The target is a DUF3783 domain-containing protein.

Target sequence: MRGATILVFHMERAKEKQIRLLCRRLNIEVIKVTAGDYQQKLGSLAGIVGFAKEAVEESDEFDGEMLIFSGMDSAAVDRFLEEYRKDGIEPVALKAVITPHNIFWTAEKVYRELEREHGSLH

Starting minibinder sequence: MFPFTLFNASKREKKKHKLFLIFLKEFQKKALKYQAAGLTADDFEKVKLESHDFYMDKVESGKYEPNDPALYKEVFDIADEIVAEIAKKHKQ

This is the structural model for those sequences.
């Protein structure tokens, strides 16, 4: 059964490697999401039972980094982010947890909503 | 609505998210019993009810934090919605 998991989107190989090493130390599974799956629902990408992948078109509307936390409560997320800072890895601005409402959203929809919220704060 | 980042989440919202994770964990554990045969809508309903009973047993035994009945209802109403959406894909 899948436990603490982080979905990684549109990230440079060197940065992804740093994140994978950190996650291995923290016993967090990493799933790289590629462009062919950007229009899949978060529940499907996280491997949640009952959420099967669907036939979707590849999307190129994704032009930035994103991290999605699955199976991690606030304490687990805080621990990851603290260790992330200690490791000196460049920050990722767009981050979210899987919730009852966004579990049905596509990764692209989540990205656009986070991008909008991030932009409105600047 | 649930916060995306948890950074600005209230104590109640963080608690609701934790309850959602507990439900989801039990839901997946119990669904594994049926996975090899393929899951039907009735199977998901049974899994939902079993996961609810497991959670309530933990509350009654004092393993989980004291009761917030409105919060439990919110989580289980959302769980009903999730099961209903999944069941549509497995029906006929």
């Amino acid at each position: 059964m899948r436990g603490a998991t982080i979905l990684v989107f549109h990230m440079e190989r060197a940065k992804e490697k740093q994140i994978r090493l950190l996650c291995r130390r923290l016993n967090i599974e990493v799933i790289k999401v590629t462009a062919g799956d950007y229009q899949q629902k978060l529940g499907s990408l996280a491997g949640i039972v009952g959420f099967a992948k669907e036939a979707v078109e590849e999307s190129d509307e994704f032009d930035g980094e994103m991290l999605i936390f699955s199976g991690m409560d606030s304490a687990a997320v805080d621990r990851f982010l603290e260790e992330y800072r200690k490791d000196g890895i460049e920050p990722v601005a767009l981050k979210a947890v899987i919730t009852p409402h966004n579990i049905f959203w596509t990764a692209e929809k989540v990205y656009r909503e986070l991008e909008r919220e991030h932009g409105s704060l600047h | 609505m649930f916060p995306f980042t948890l950074f600005n989440a209230s104590k109640r919202e963080k608690k609701k998210h934790k309850l959602f994770l507990i439900f989801l964990k039990e839901f997946q554990k119990k669904a594994l019993k049926y996975q090899a045969a393929g899951l039907t809508a009735d199977d998901f309903e049974k899994v939902k009810l079993e996961s609810h009973d497991f959670y309530m047993d933990k509350v009654e035994s004092g393993k989980y934090e004291p009761n917030d009945p409105a919060l439990y209802k919110e989580v289980f109403d959302i769980a009903d919605e999730i099961v209903a959406e999944i069941a549509k894909k497995h029906k006929q």

Every structure and binding outcome here comes from a computed prediction of the interface, not from measurement.

## Candidate 1: F2H, F20I

Binder F2, in the N-terminal loop, and F20, in helix 1, both rest against target T99 and P100. The F2H/F20I variant is built from the starting design and is predicted to be a far weaker binder. No reliable bound arrangement emerges, which suggests that at least one phenyl ring helps seat the binder at this proline. The starting design remains the reference, the best design so far.

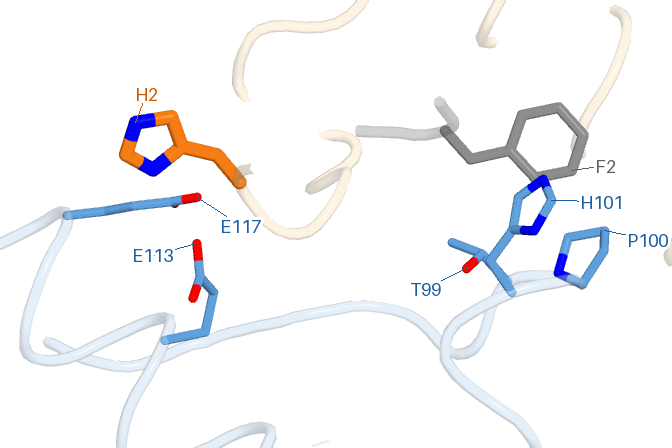
F2H overlaid on the earlier pose near target T99 and P100, with the old side chain gray, the new one orange and target residues blue. The close-ups each come from a single predicted structure, whose polar contacts are dashed; the description keeps to bonds found in a majority of the models.

## Candidate 2: E85L, K89Q

In binder helix 3, E85 touches target F104, while K89 forms a salt bridge with target E54 and lies near the like-charged K41. Following E85L and K89Q, predicted binding is about as strong as before. L85 keeps the F104 contact, and Q89 only grazes target K41 and F51. Losing an attraction and a repulsion together may balance out. Neither change is kept.

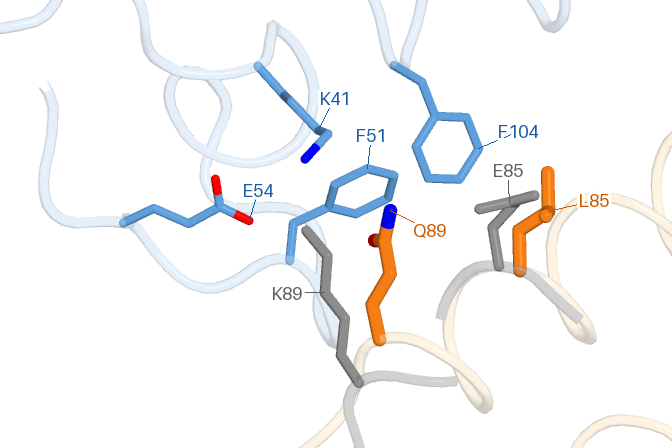
K89Q and E85L with target K41, F51, E54 and F104.

## Candidate 3: F4V, F20V

Binder loop residue F4 makes a backbone hydrogen bond with target V97 and lies against N102, W105, E113 and L114; binder F20 covers target T99 and P100. The predicted effect of F4V with F20V is strongly unfavorable. The binder cannot be placed with confidence. Valine probably substitutes poorly for a broad ring at one or both sites, and the reference stands.

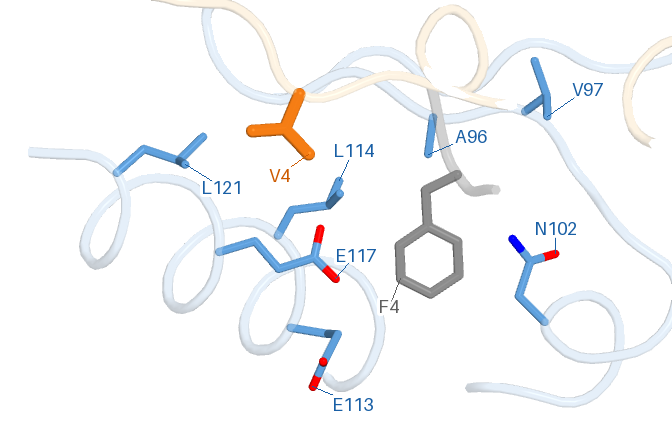
F4V overlaid on the earlier pose, with target V97, N102, E113 and L114.

## Candidate 4: E45K, H52L

Neither E45 nor H52, both in binder helix 2, contacts the target consistently. Built from the reference, the E45K/H52L variant is the stronger predicted binder. The new residues also lack stable contacts, so there is no direct explanation for the gain. Elsewhere, binder F44 gains target V49, F4 trades side-chain contact with target N102 for V97, and F2 moves from target T99 and P100 to E113. Both changes enter the reference.

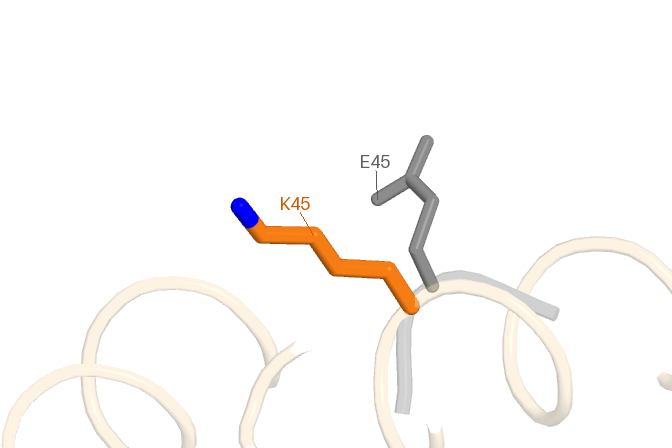
E45K, with no target residue close enough to draw.

## Candidate 5: K29E, I86V

Binder K29 in helix 1 brushes target M1, and I86 in helix 3 sits against target G50 and F51. Following K29E and I86V, the design is predicted to bind more weakly. E29 settles against M1, V86 keeps both partners, and binder E85 gains a salt bridge to target K41. However, target V49 loses binder F27 and F44 while gaining L32, and target P100 loses binder I82. These losses may outweigh the gains, and the changes are dropped.

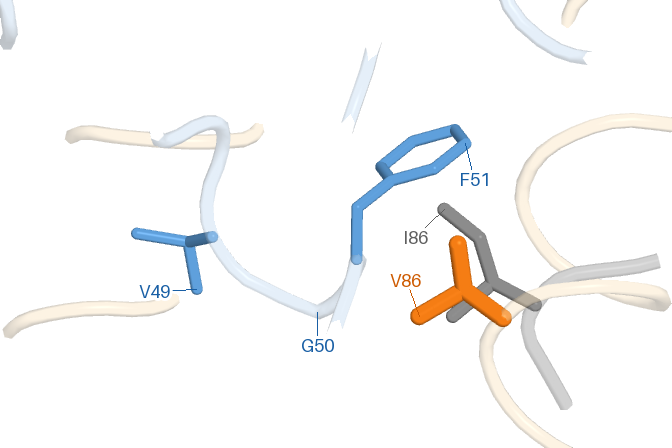
I86V with target V49, G50 and F51.

## Candidate 6: S10T, K48F

Binder S10 in the loop and K48 in helix 2 have no persistent target partners. The computed effect of S10T with K48F is favorable for binding. T10 still has no partner, but F48 meets target F51, I103 and F104. The pose shifts, bringing binder F44 onto target F51 and F104 and taking binder I78 off target P100. Covering this hydrophobic patch with a ring is the likely benefit, although S10T is not tested separately. Both changes carry forward.

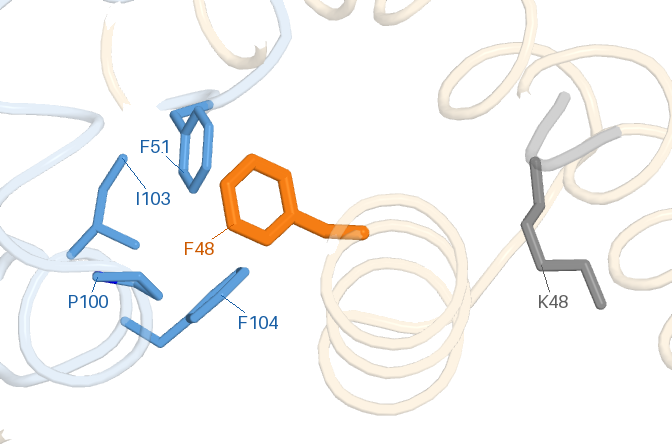
K48F with target F51, P100, I103 and F104, the old binder overlaid on the new pose.

## Candidate 7: F2Y, L21M

Binder F2 now only skims target T99 and W105, while L21 in helix 1 lies along target G71, M72 and D73. The F2Y/L21M variant is predicted to be neither stronger nor weaker than the reference. Y2 rests on target T99 and P100, and M21 keeps the leucine's partners. Methionine plausibly supplies similar nonpolar bulk, though opposing effects could also cancel. The reference is unchanged.

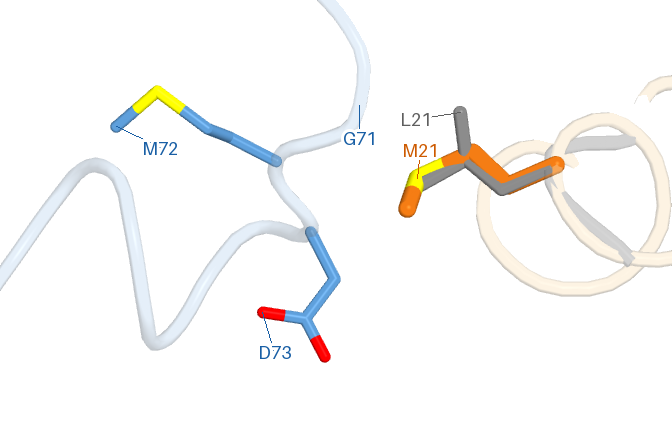
L21M with target G71, M72 and D73.

## Candidate 8: F48K, L52F

In binder helix 2, F48 covers target F51, I103 and F104, and L52 now touches target P100. Following F48K and L52F, modelled binding is much weaker. Neither new residue holds a target contact, and binder F44 loses target F51 and F104. This supports the inference that F48 anchors helix 2, although the larger residue at 52 may share the cost. The reference keeps F48 and L52.

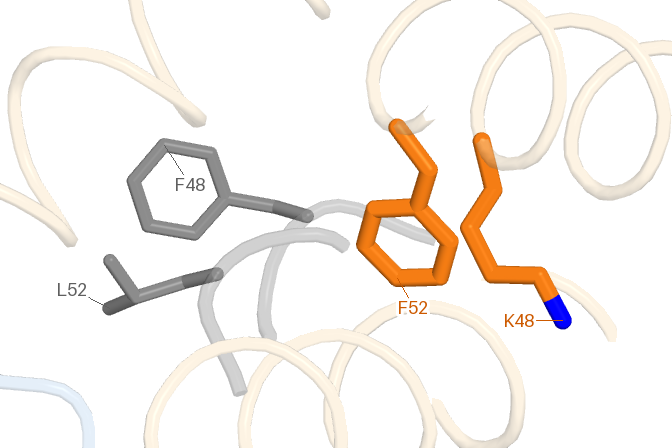
F48K and L52F, the old binder overlaid on the new pose, with no target residue close enough to draw.

## Candidate 9: F20I, L52Q

Binder F20 spans target I98, T99 and P100, and L52 meets the same proline from helix 2. The predicted effect of F20I with L52Q is strongly unfavorable. No dependable pose is found, as in both earlier candidates with a β-branched residue at 20. Such side chains may fit this helical site poorly, but each case includes a second change, here one that puts a polar group in place of leucine. Both changes are discarded.

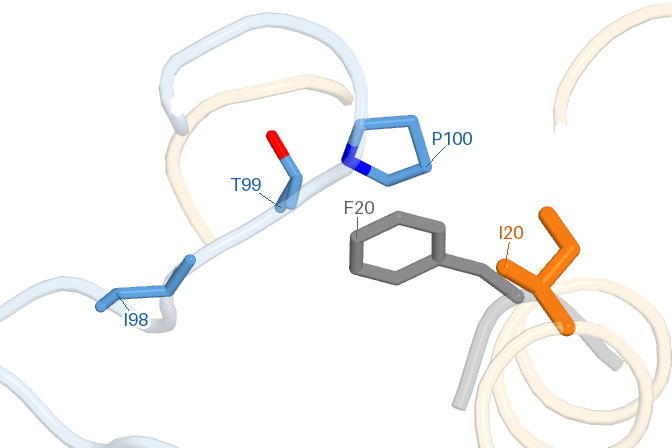
F20I with target I98, T99 and P100.

## Candidate 10: P3K, L49Y

Binder loop residue P3 touches target E117, and L49 in helix 2 contacts target P100 and F104. Built from the reference, the P3K/L49Y variant is predicted to be much the weaker binder. K3 has no lasting contact, while Y49 retains F104 and hydrogen bonds to the P100 backbone. The loop may need proline's rigidity, or tyrosine may be too bulky despite its new bond. Neither change is retained.

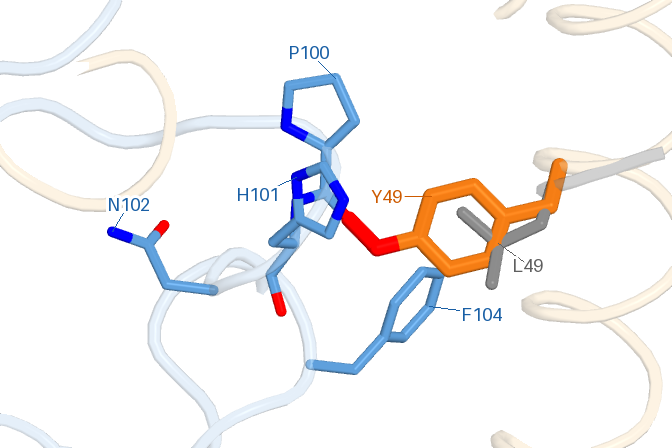
L49Y with target P100, H101, N102 and F104.

## Candidate 11: L6R, Q35M

Binder L6 in the loop nestles against target S74, V77 and V97, and Q35 in helix 1 touches target G50. Following L6R and Q35M, the design is expected to bind about as strongly as before. M35 keeps G50, whereas R6 makes no consistent contact. The leucine's contacts may therefore contribute little, unless methionine compensates for their loss. The reference stays in place.

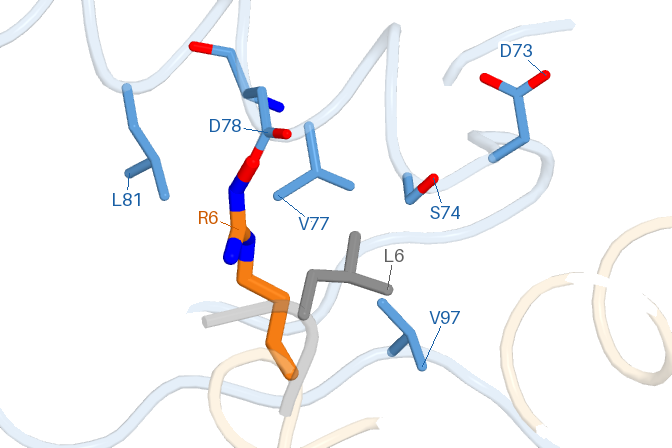
L6R with target S74, V77, D78 and V97.

## Candidate 12: L6Y, F20G

Binder L6 contacts target S74, V77 and V97, and F20 lies across target I98 to P100. The computed effect of L6Y with F20G is unfavorable. Y6 keeps the leucine's partners and adds a hydrogen bond to the S74 backbone. G20 scarcely reaches P100, and neighboring binder L21 loses target G71 and M72. Removing the ring is the likelier cause, since glycine offers no side chain and tends to destabilize helices. The candidate is set aside.

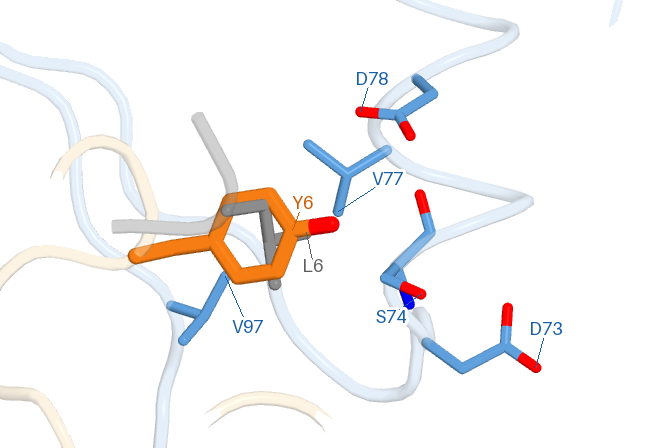
L6Y with target S74, V77 and V97.

## Candidate 13: T5E, L24F

Binder loop residue T5 lightly touches target K95, and L24 in helix 1 fits against target M1, I48 and I103. The T5E/L24F variant is a far weaker predicted binder than the reference. E5 still only grazes K95, despite its opposite charge. F24 keeps I48 and I103 but loses M1, and binder F48 separates from target F51. The larger ring may disturb the adjacent hydrophobic cluster, though T5E could contribute. Neither change carries forward.

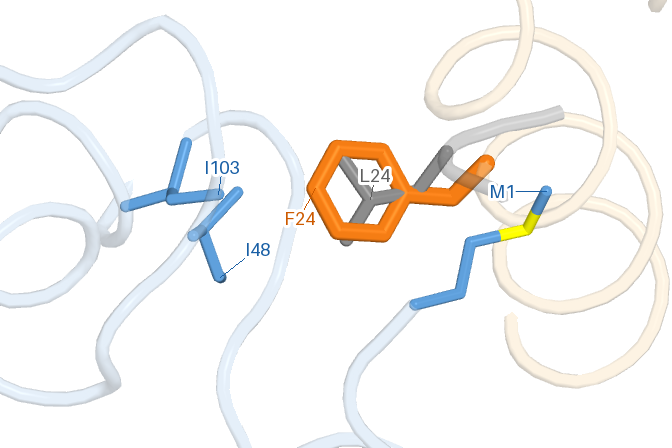
L24F with target M1, I48 and I103.

## Candidate 14: F20W, A31L

In binder helix 1, F20 covers target I98 to P100, and A31 touches target V49. Following F20W and A31L, predicted binding is essentially unchanged. W20 hydrogen bonds to the target I98 backbone and contacts T99, P100 and I103, while L31 stays on V49. Binder H17 switches its hydrogen bond from the backbone of target I98 to that of M72. Position 20 appears to accommodate a larger aromatic, but the reference is not replaced.

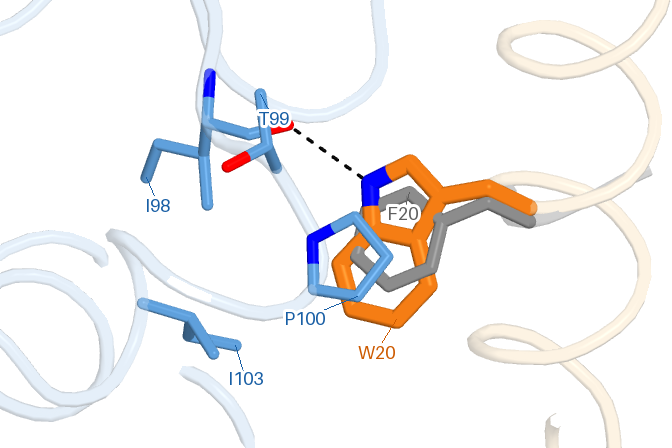
F20W with target I98, T99, P100 and I103.

## Candidate 15: F2Y, K33A

Binder F2 makes only glancing contact with target T99 and W105, and K33 in helix 1 has no regular partner. The predicted effect of F2Y with K33A is favorable. Y2 lies against target T99 and P100, while A33 stays off the interface. Binder F4 gains target E117, and H17 moves its hydrogen bond to the target M72 backbone. Better loop packing may help, but F2Y gives no gain alongside L21M, so tyrosine cannot take sole credit. Both changes join the reference.

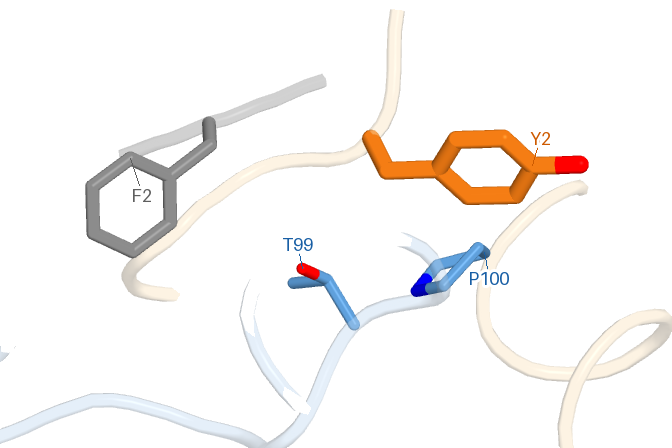
F2Y with target T99 and P100, the old binder overlaid on the new pose.

## Candidate 16: T5Q, L21A

Binder T5 brushes target K95 and A96, and L21 rests on target G71, M72 and D73. Built from the reference, the T5Q/L21A variant is predicted to bind far more weakly. Neither new residue maintains a contact; binder Q28 also loses target M1, and L49 loses target P100 and H101. Alanine is probably too short to reach the target loop, though the two changes are not separated. The reference stands.

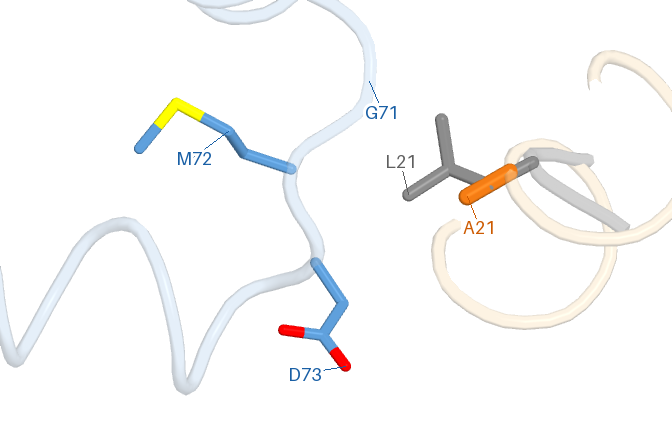
L21A with target G71, M72 and D73.

## Candidate 17: F4Y, L32Y

Binder F4 pairs its backbone with target V97 and contacts N102, W105, L114 and E117; L32 in helix 1 touches target V49. Following F4Y and L32Y, modelled binding is weaker. Y32 stays on V49, but Y4 retains only the backbone bond and L114. Binder L49 also loses target P100 and H101. The site around F4 may have little room for a polar hydroxyl. Both changes are dropped.

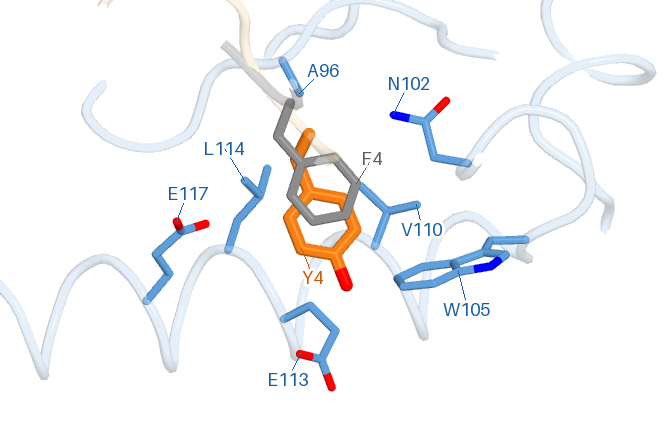
F4Y with target N102, W105, L114 and E117.

## Candidate 18: Q28W, L49I

Binder Q28 in helix 1 contacts target M1, I48 and V49 and hydrogen bonds to the V49 backbone. Binder L49 touches target P100, H101 and F104. The computed effect of Q28W with L49I is unfavorable. W28 merely skims V49, and I49 keeps only F104. Poorer shape matching and the lost hydrogen bond probably outweigh a new salt bridge between binder K18 and target D73. The reference is unchanged.

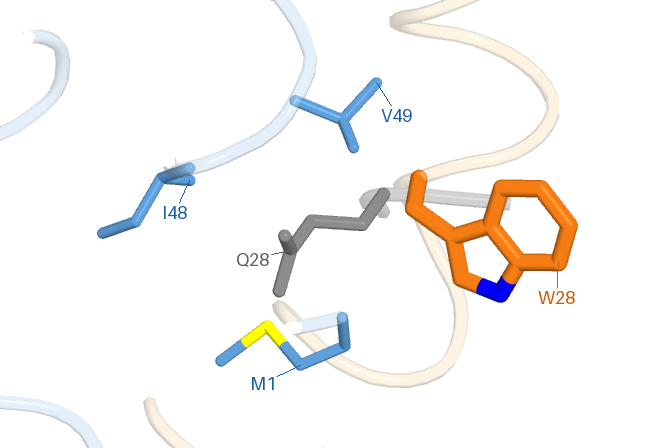
Q28W with target M1, I48 and V49.

## Candidate 19: L24F, Q28I

Binder L24 sits against target I48 and I103, while Q28 touches target M1, I48 and V49 and bonds to the V49 backbone. The L24F/Q28I variant is predicted to be a weaker binder than the reference. I28 retains only M1 and has no side-chain amide for the hydrogen bond. F24 adds target F51, but binder F48 again loses it, suggesting that the two rings compete for space. Neither change is kept.

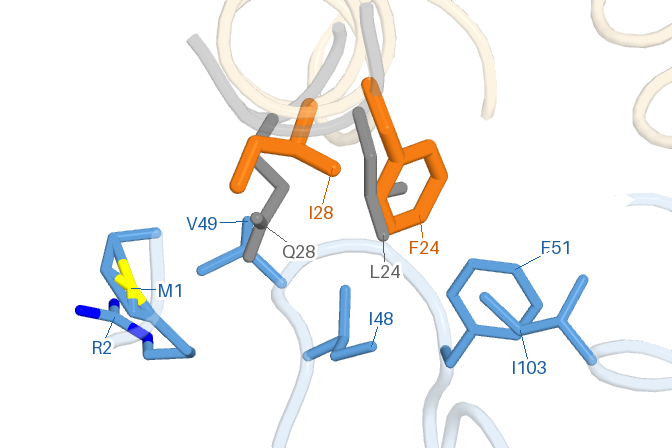
Q28I and L24F with target M1, I48, V49, F51 and I103.

## Final design and target preferences

The best design is candidate 15, which carries F2Y, S10T, K33A, E45K, K48F and H52L. It has a confidently modelled interface and is predicted to bind far better than the starting design.

Final sequence: MYPFTLFNATKREKKKHKLFLIFLKEFQKKALAYQAAGLTADDFKKVFLESLDFYMDKVESGKYEPNDPALYKEVFDIADEIVAEIAKKHKQ

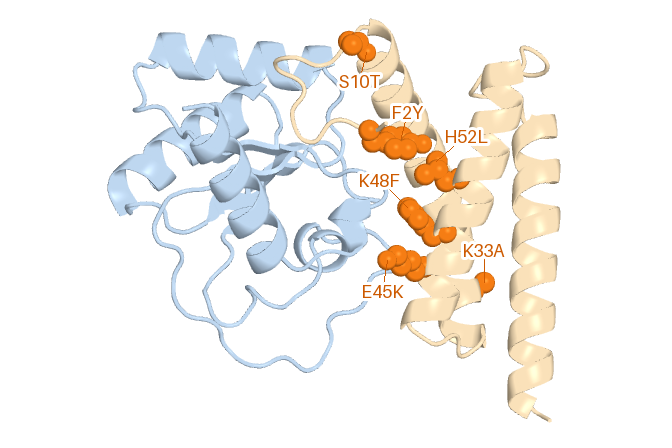
The final complex, with the target pale blue, the binder pale orange and side chains that differ from the start as orange spheres.

The predictions favor a binder that covers target F51, P100, I103 and F104 with nonpolar side chains. Helix 2 does this with aromatic F44 and F48 and leucines at 49 and 52, and helix 3 no longer contributes contacts. On helix 1, the preferred residues are an aromatic at 20 over target I98 to P100, leucine or methionine at 21 along target G71 to D73, leucine at 24, and glutamine at 28 to bond with the target V49 backbone. In the binder loop, the predictions favor F4, paired by its backbone with target V97, along with P3 and a phenylalanine or tyrosine at 2. Binder positions 6, 31 and 35 appear more tolerant.

Because the changes come in pairs, the preference at any single position is an inference. The predictions argue against β-branched residues or glycine at binder position 20, alanine at 21, phenylalanine at 24, hydrophobic replacements at 28, lysine at 48, isoleucine or tyrosine at 49, and valine or tyrosine at 4. They favor preserving close nonpolar packing over adding a hydrogen bond or salt bridge at its expense.